Nanobody design against a PadR-family transcription regulator

Target, transcription regulator PadR N-terminal domain-containing protein: MNGKISSDLLRGHTDTIVLKILMDGDSYGYEIYKKIIEKSEGVYELKEATLYSSFRRLEKDGNIISYWGDETLGGRRKYYKITPLGEDVYNLNKHDWEFAKKIIDKLL

Starting nanobody (VHH): EVQLVESGGGVVQPGGSLRLSCVASRIITLSEYIAWYRQTPGNQRDWLATIARGGDATYADSVKGRFTVSRDNAKNTVYLQMNSLRPEDTALYYCRDLLLDYWGQGTLVTVSS

Backbone model:
Amino acid sequence: MNGKISSDLLRGHTDTIVLKILMDGDSYGYEIYKKIIEKSEGVYELKEATLYSSFRRLEKDGNIISYWGDETLGGRRKYYKITPLGEDVYNLNKHDWEFAKKIIDKLL
Amino acid sequence: EVQLVESGGGVVQPGGSLRLSCVASRIITLSEYIAWYRQTPGNQRDWLATIARGGDATYADSVKGRFTVSRDNAKNTVYLQMNSLRPEDTALYYCRDLLLDYWGQGTLVTVSS
């Protein structure tokens, strides 16, 4: 049964992953969700509720902003855009991850 | 030498169906995540679907609603049911054990009008 990624291993990374996707361009919620699923080849178990909680937290903290896009079939879409503060948070979080990985690799 | 074997490919008309199988050799047990991919000449392999040992499946948008993945852990086998096939589904189809990074040799599916 080995090989399943535990929820504890995934905890705390959703915000950084969202920021990374938004560094590649503005996007909307369901598109971000789909990109995470496809980039992880379905292995990153992500509930939509977890993702939307991440959006609220990131916006509250000033790391992203939202705006309404052009009208489409089914109404207007809420787009997210990373802020300069959000870019700084991403870079710090990535650096911290790389350091933690290095230390954990020494202990394993 | 080959750790996974795909089968069930063939020639079908548009709108048709095929069921692919991916069987692990008896020297390995399929891990938690098994995925299906397809590849056309000159292109990268495209991820299609992943199934967990518990049966939960996730699909790429391009095949959602038309393809269904399932697994029989007792037989060490994963299946891909492909319905409503289109000419653009023509490809070599591979299964992969994501933890062990084992691939099969592929099975060819041709959808011709």

The site comprised the target's N-terminal loop (M1 to K4), a helical face carrying K34, I37 and E38, and the following loop with E41, G42, V43 and E45. Initially, binder Y37, W47, T50 and R96 surrounded target E41, binder Y33 hydrogen-bonded to target E45, and binder E32 and L99 lay against the N-terminal loop.

Numbering is sequential along each chain, not by an antibody scheme, and residues are the binder's unless marked as the target's. None of these nanobodies was made or assayed; both structures and outcomes are predictions. A script chose each variant's mutations and applied them to the baseline, the best design so far.

Variant 1. With L98Y and L99Y in CDR3, the design outperformed the starting nanobody in silico. L98 had only grazed target E41 and V43, whereas Y98 packed against both and hydrogen-bonded to E41. Y99 kept the leucine's contact with target G3, and E32 gained a backbone hydrogen bond to target N2, although Y33 and W47 lost some contacts. The rings probably covered these loops better than leucine did. Both mutations were carried forward.

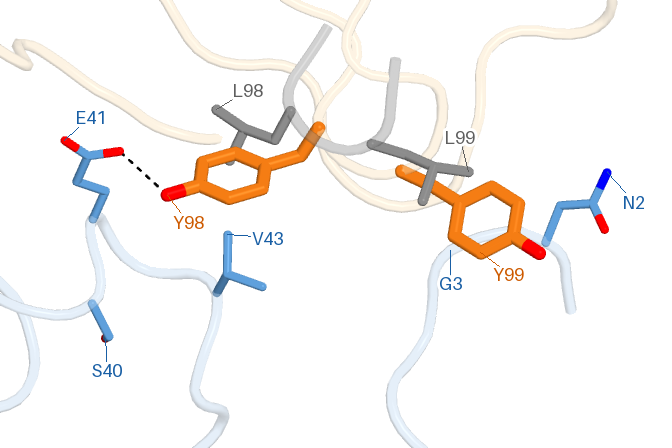
L98Y and L99Y, with old side chains in gray, new ones in orange, and target residues including G3, E41 and V43 in blue. Throughout, dashed lines are the polar contacts of just the one model drawn; the description keeps to bonds found in a majority of the models.

Variant 2. S31R in CDR1 and Y98D came out far behind the baseline in the prediction. No reliable pose emerged, so only the old contacts offer clues. S31 had just brushed target N2, while Y98 had bonded to target E41. Aspartate would remove the ring and put a negative charge near that glutamate, a plausible cause.

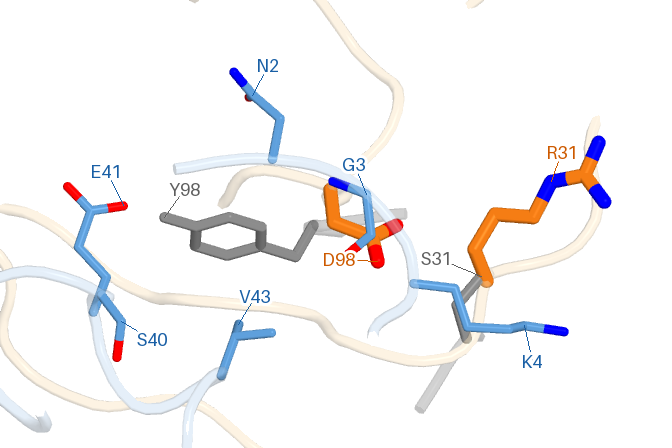
S31R and Y98D with target N2, E41 and V43.

Variant 3. Y33H in CDR1 and R53L in CDR2 gave a much poorer predicted binder, which could not be placed with confidence. Y33 had rested on target G3, V43 and E45, hydrogen-bonding to the last, and R53 had lain against target M1. A smaller, more polar ring may cover that patch poorly, though either mutation could be responsible.

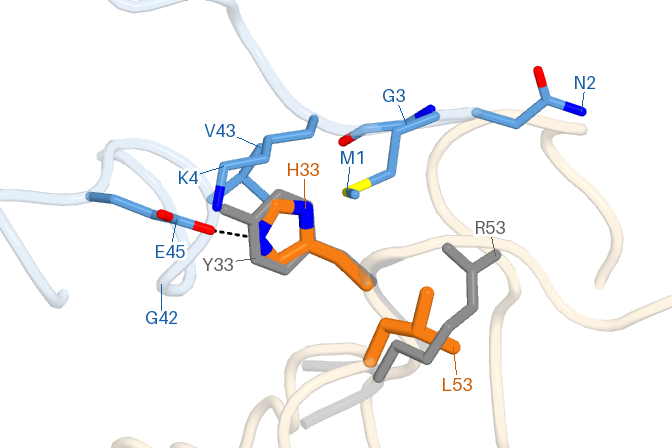
Y33H and R53L with target M1, G3, V43 and E45.

Variant 4. After S31T and the CDR2 mutation T58V, the modelled interface improved. T31 packed against target N2, which serine had hardly reached. V58 met target I37 as threonine had, but with a methyl replacing the hydroxyl, presumably a better match for a hydrophobic neighbour. Both mutations entered the baseline.

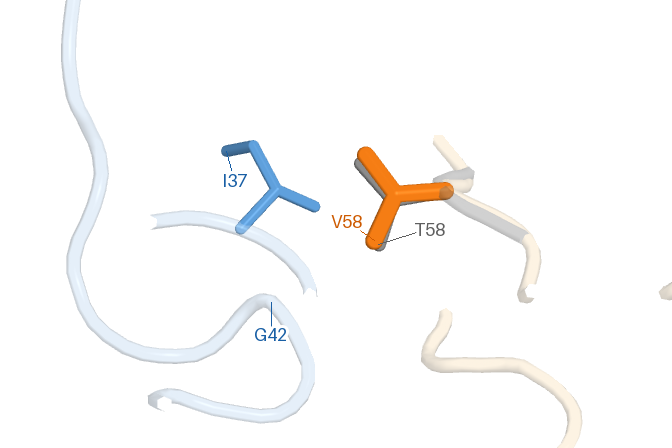
T58V with target I37 and G42.

Variant 5. The design carrying V58I and Y99E was expected to be a much weaker binder. Although larger, I58 only skimmed target I37 and G42. E99 touched target M1 and G3 and hydrogen-bonded to the G3 backbone. That bond apparently could not offset looser packing at 58, the exchange of a ring for a charge at 99, or both.

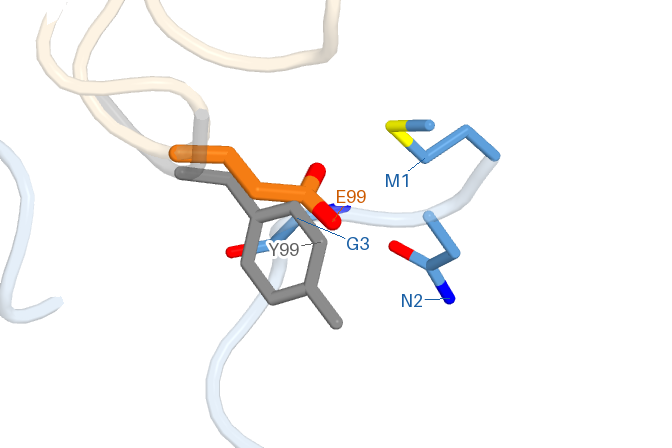
Y99E with target M1, N2 and G3.

Variant 6. T50I and V58I, both in CDR2, underperformed by a wide margin in silico, with no dependable pose. T50 had hydrogen-bonded to the backbone of target E41, which an isoleucine side chain cannot do. V58I, shared with the previous variant, may also have spoiled the fit against target I37.

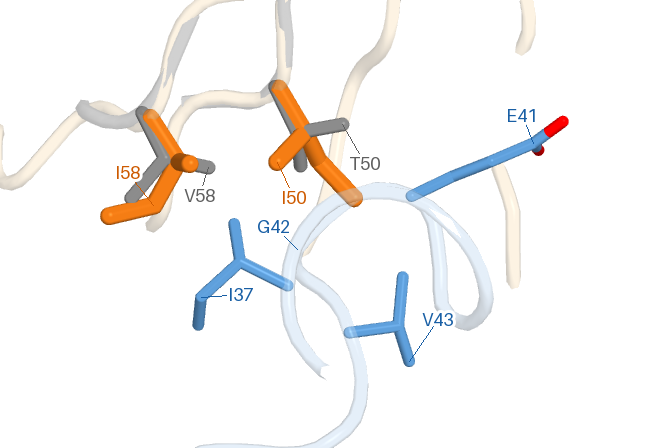
T50I and V58I laid onto the earlier design's pose, with target I37, E41 and G42.

Variant 7. T31S and Y99L, two returns to starting residues, came out behind in the prediction. S31 lost the packing on target N2, while L99 still met target G3 and also reached M1. Gains elsewhere, including a hydrogen bond from K64 to target Y30, did not compensate. This suggests that the threonine methyl, the tyrosine ring or both had been useful.

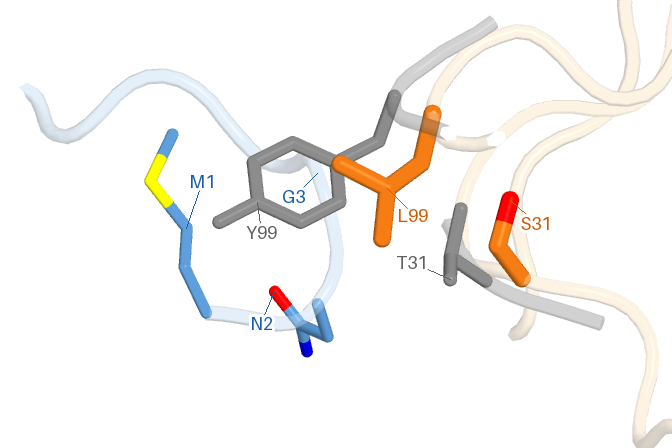
T31S and Y99L with target M1, N2 and G3.

Variant 8. Combining Y33N with Y98R produced a far poorer predicted binder whose placement was uncertain. Both tyrosines had leaned on target V43, and each had bonded to a target glutamate. Arginine could in principle pair with target E41, but losing both rings probably mattered more.

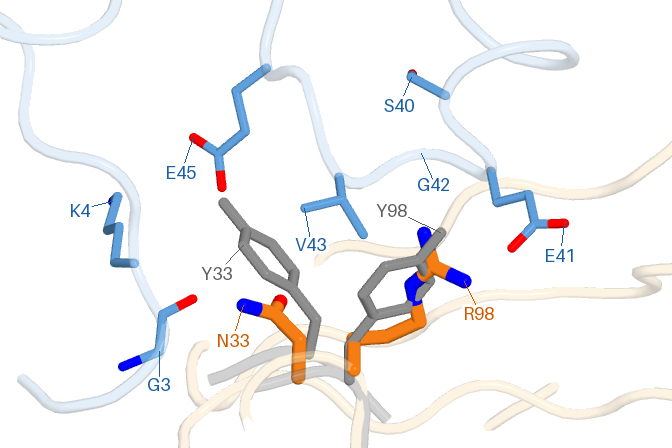
Y33N and Y98R laid onto the earlier design's pose, with target E41, V43 and E45.

Variant 9. When Y98L and Y99L restored the original CDR3, the modelled interface deteriorated sharply. L98 lost the hydrogen bond to target E41 and most of its contact with target E41 and V43, while L99 stayed on target G3. Y33 also lost its bond to target E45. Since variant 7 included Y99L and suffered less, position 98 seems the more sensitive.

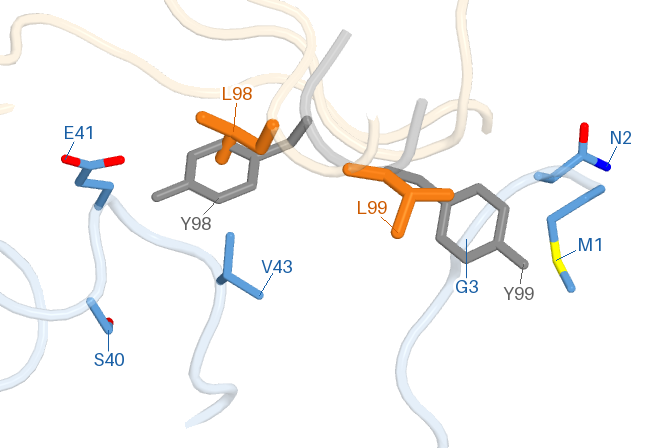
Y98L and Y99L with target G3, E41 and V43.

Variant 10. Y98W and Y99W came out about level with the baseline in the prediction. W98 packed against target E41 and V43 without the hydrogen bond, and W99 covered target G3. A broad aromatic face may therefore matter more here than the tyrosine hydroxyl. The baseline kept its tyrosines.

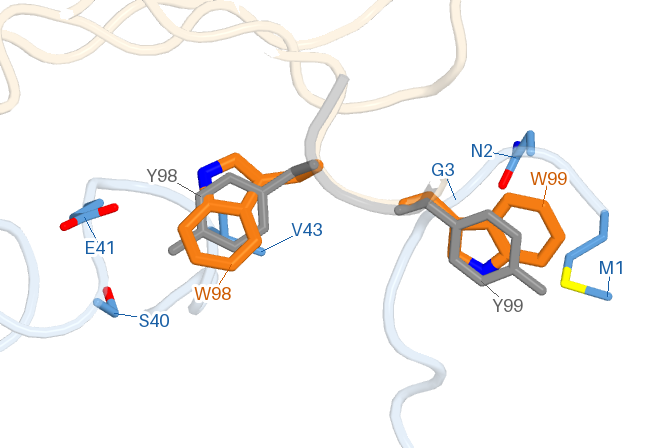
Y98W and Y99W with target G3, E41 and V43.

Variant 11. E32Y in CDR1 and A52N in CDR2 made a better predicted binder. E32 had held a negative charge close to target E45. Y32 removed that likely repulsion, kept the backbone bond to target N2, and packed on that residue as well as target G3 and K4. N52 just reached target E45, whereas alanine had made no lasting contact. The contacts point to position 32, but neither mutation was tried alone. Both were kept.

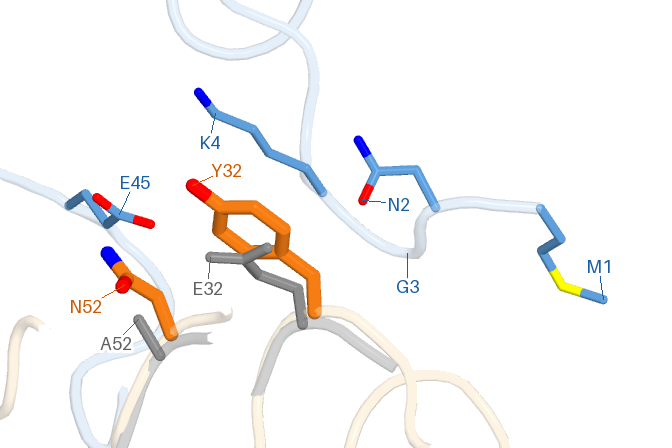
E32Y and A52N with target N2, G3, K4 and E45.

Variant 12. Together, Y33L, Y98S and Y99L underperformed heavily in silico, and the complex could not be modelled reliably. The three rings had covered target M1, G3, E41, V43 and E45, with hydrogen bonds to both glutamates. The smaller replacements probably left too little surface to hold the nanobody in place.

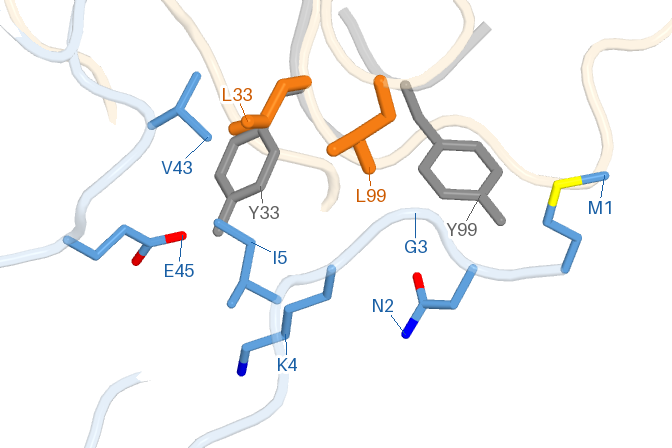
Y33L and Y99L laid onto the earlier design's pose, with target M1, G3, V43 and E45.

Variant 13. With Y98R and Y99T, the nanobody was expected to be a far weaker binder. Yet R98 formed a salt bridge with target E41 and touched target V43, and T99 hydrogen-bonded to the backbone of target G3. These favorable-looking contacts do not explain the result. Possibly polar pairings, which compete with water, were worth less than aromatic packing.

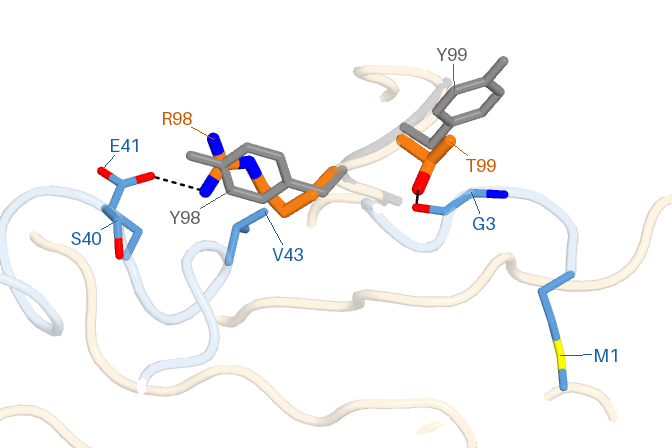
Y98R and Y99T with target G3, E41 and V43.

Variant 14. I28V and Y33F in CDR1, with L100N in CDR3, came out ahead in the prediction. F33 stayed against target V43 and E45 but gave up the hydrogen bond to the latter, and Y32 now bonded to that glutamate instead. N100 lost the leucine's contact with target M1, which R53 picked up. Position 28 had no steady contact before or after. The hydroxyl at 33 thus appeared dispensable, though no single mutation can be credited. All three joined the baseline.

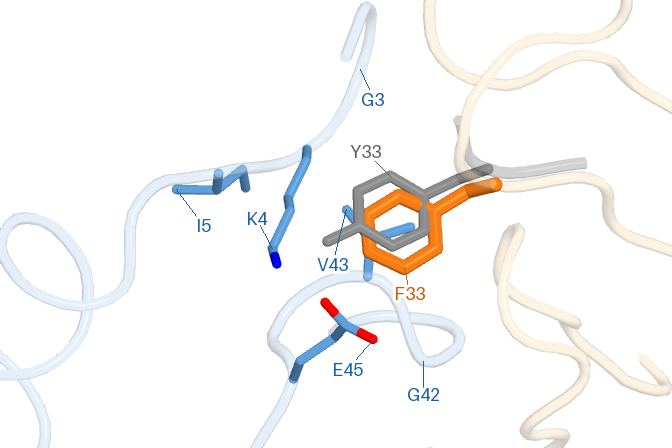
Y33F with target V43 and E45.

Variant 15. Y32P and Y98L caused the modelled interface to deteriorate greatly. Y32 had spanned target M1, G3, K4 and E45, with hydrogen bonds to target N2 and E45. Proline, which lacks both the aromatic ring and a backbone NH, made neither bond and scarcely met target M1 and G3. L98 again only grazed target E41 and V43, and F33 and N52 lost their hold on target E45. Both target loops were therefore less well engaged.

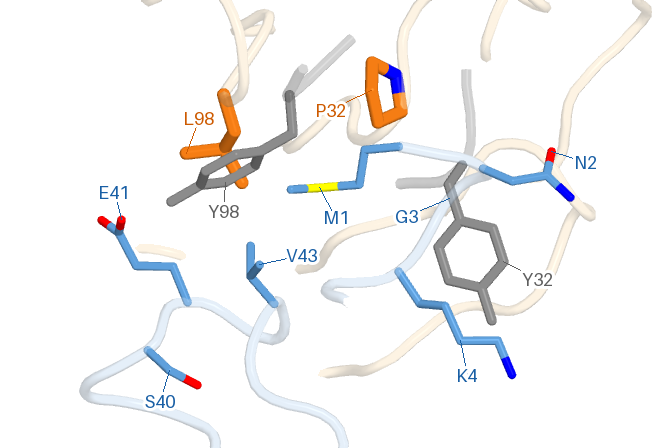
Y32P and Y98L with target M1, N2, G3, E41 and V43.

Variant 16. The CDR2 pair R53I and V58G underperformed the baseline in silico. I53 did not keep the long arginine's contact with target M1, and G58, having no side chain, hardly reached target I37. Losing this packing probably outweighed a new hydrogen bond from Y32 to target K4.

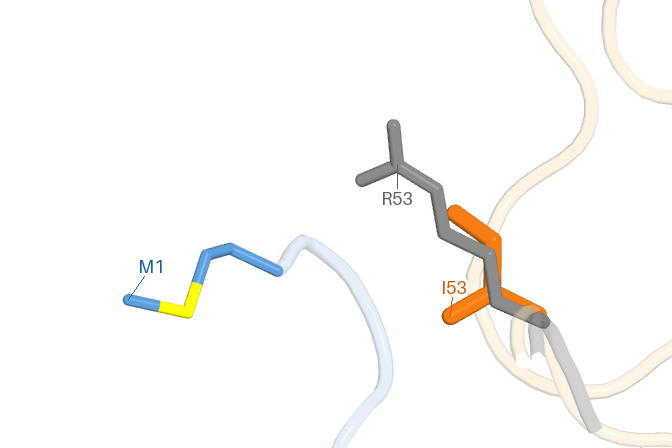
R53I with target M1.

Variant 17. F33S and T50H fell far behind in the prediction and yielded no trustworthy pose. Serine removed the ring that had rested on target V43 and E45. Histidine may have been too bulky for the spot where T50 had bonded to the backbone of target E41 and touched target G42. Either change could account for the loss.

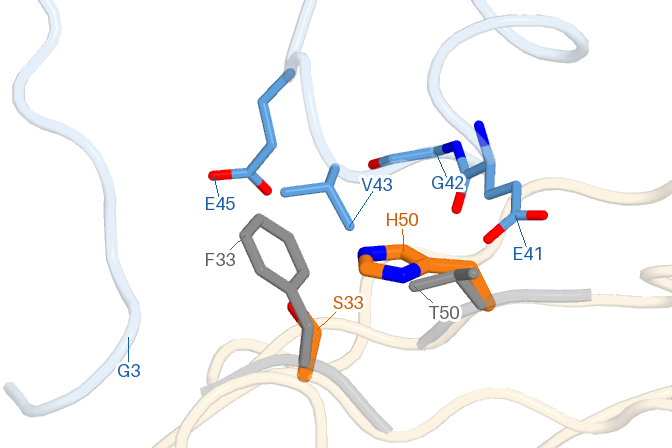
F33S and T50H laid onto the earlier design's pose, with target E41, G42, V43 and E45.

The best design was variant 14, carrying I28V, S31T, E32Y, Y33F, A52N, T58V, L98Y, L99Y and L100N. It was a far better predicted binder than the starting nanobody, with moderate confidence in its modelled interface.

Final sequence: EVQLVESGGGVVQPGGSLRLSCVASRIVTLTYFIAWYRQTPGNQRDWLATINRGGDAVYADSVKGRFTVSRDNAKNTVYLQMNSLRPEDTALYYCRDYYNDYWGQGTLVTVSS

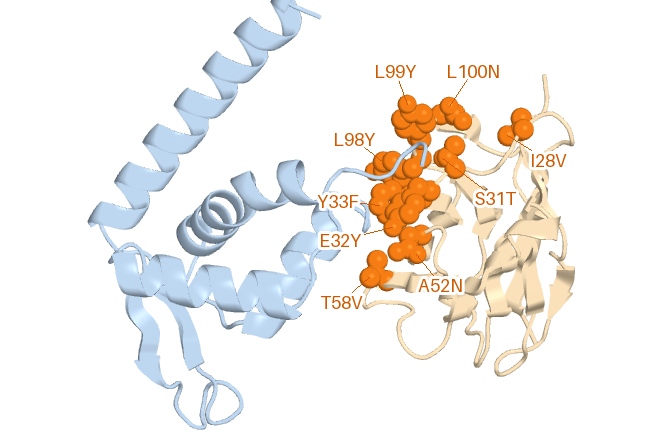
The whole final complex, with the target in pale blue, the binder in pale orange and side chains that differ from the start as orange spheres.

Against this target, the predictions favored aromatic side chains at binder positions 32, 33, 98 and 99. Y32 and Y99 covered the target's N-terminal loop, F33 lay on target V43 and E45, and Y98 lay on target E41 and V43. Tyrosine or phenylalanine served at 33, and tyrosine or tryptophan at 98 and 99. Around these rings, the best design gave the target's glutamates polar partners: Y37, R96 and Y98 for the E41 side chain, W47 and T50 for its backbone, and Y32 and N52 for target E45. At the edges it placed T31 on target N2, the long R53 on target M1 and the compact, hydrophobic V58 on target I37, while D61 paired with target K34.

The predictions disfavored designs with acidic residues at 32, 98 or 99, small, aliphatic or strongly polar replacements for the rings, proline at 32, bulkier residues at 50, or isoleucine or glycine at 58. Because mutations always came in groups, these preferences are inferences. Overall, the models favored keeping aromatic cover on both target loops over trading it for an extra salt bridge or hydrogen bond.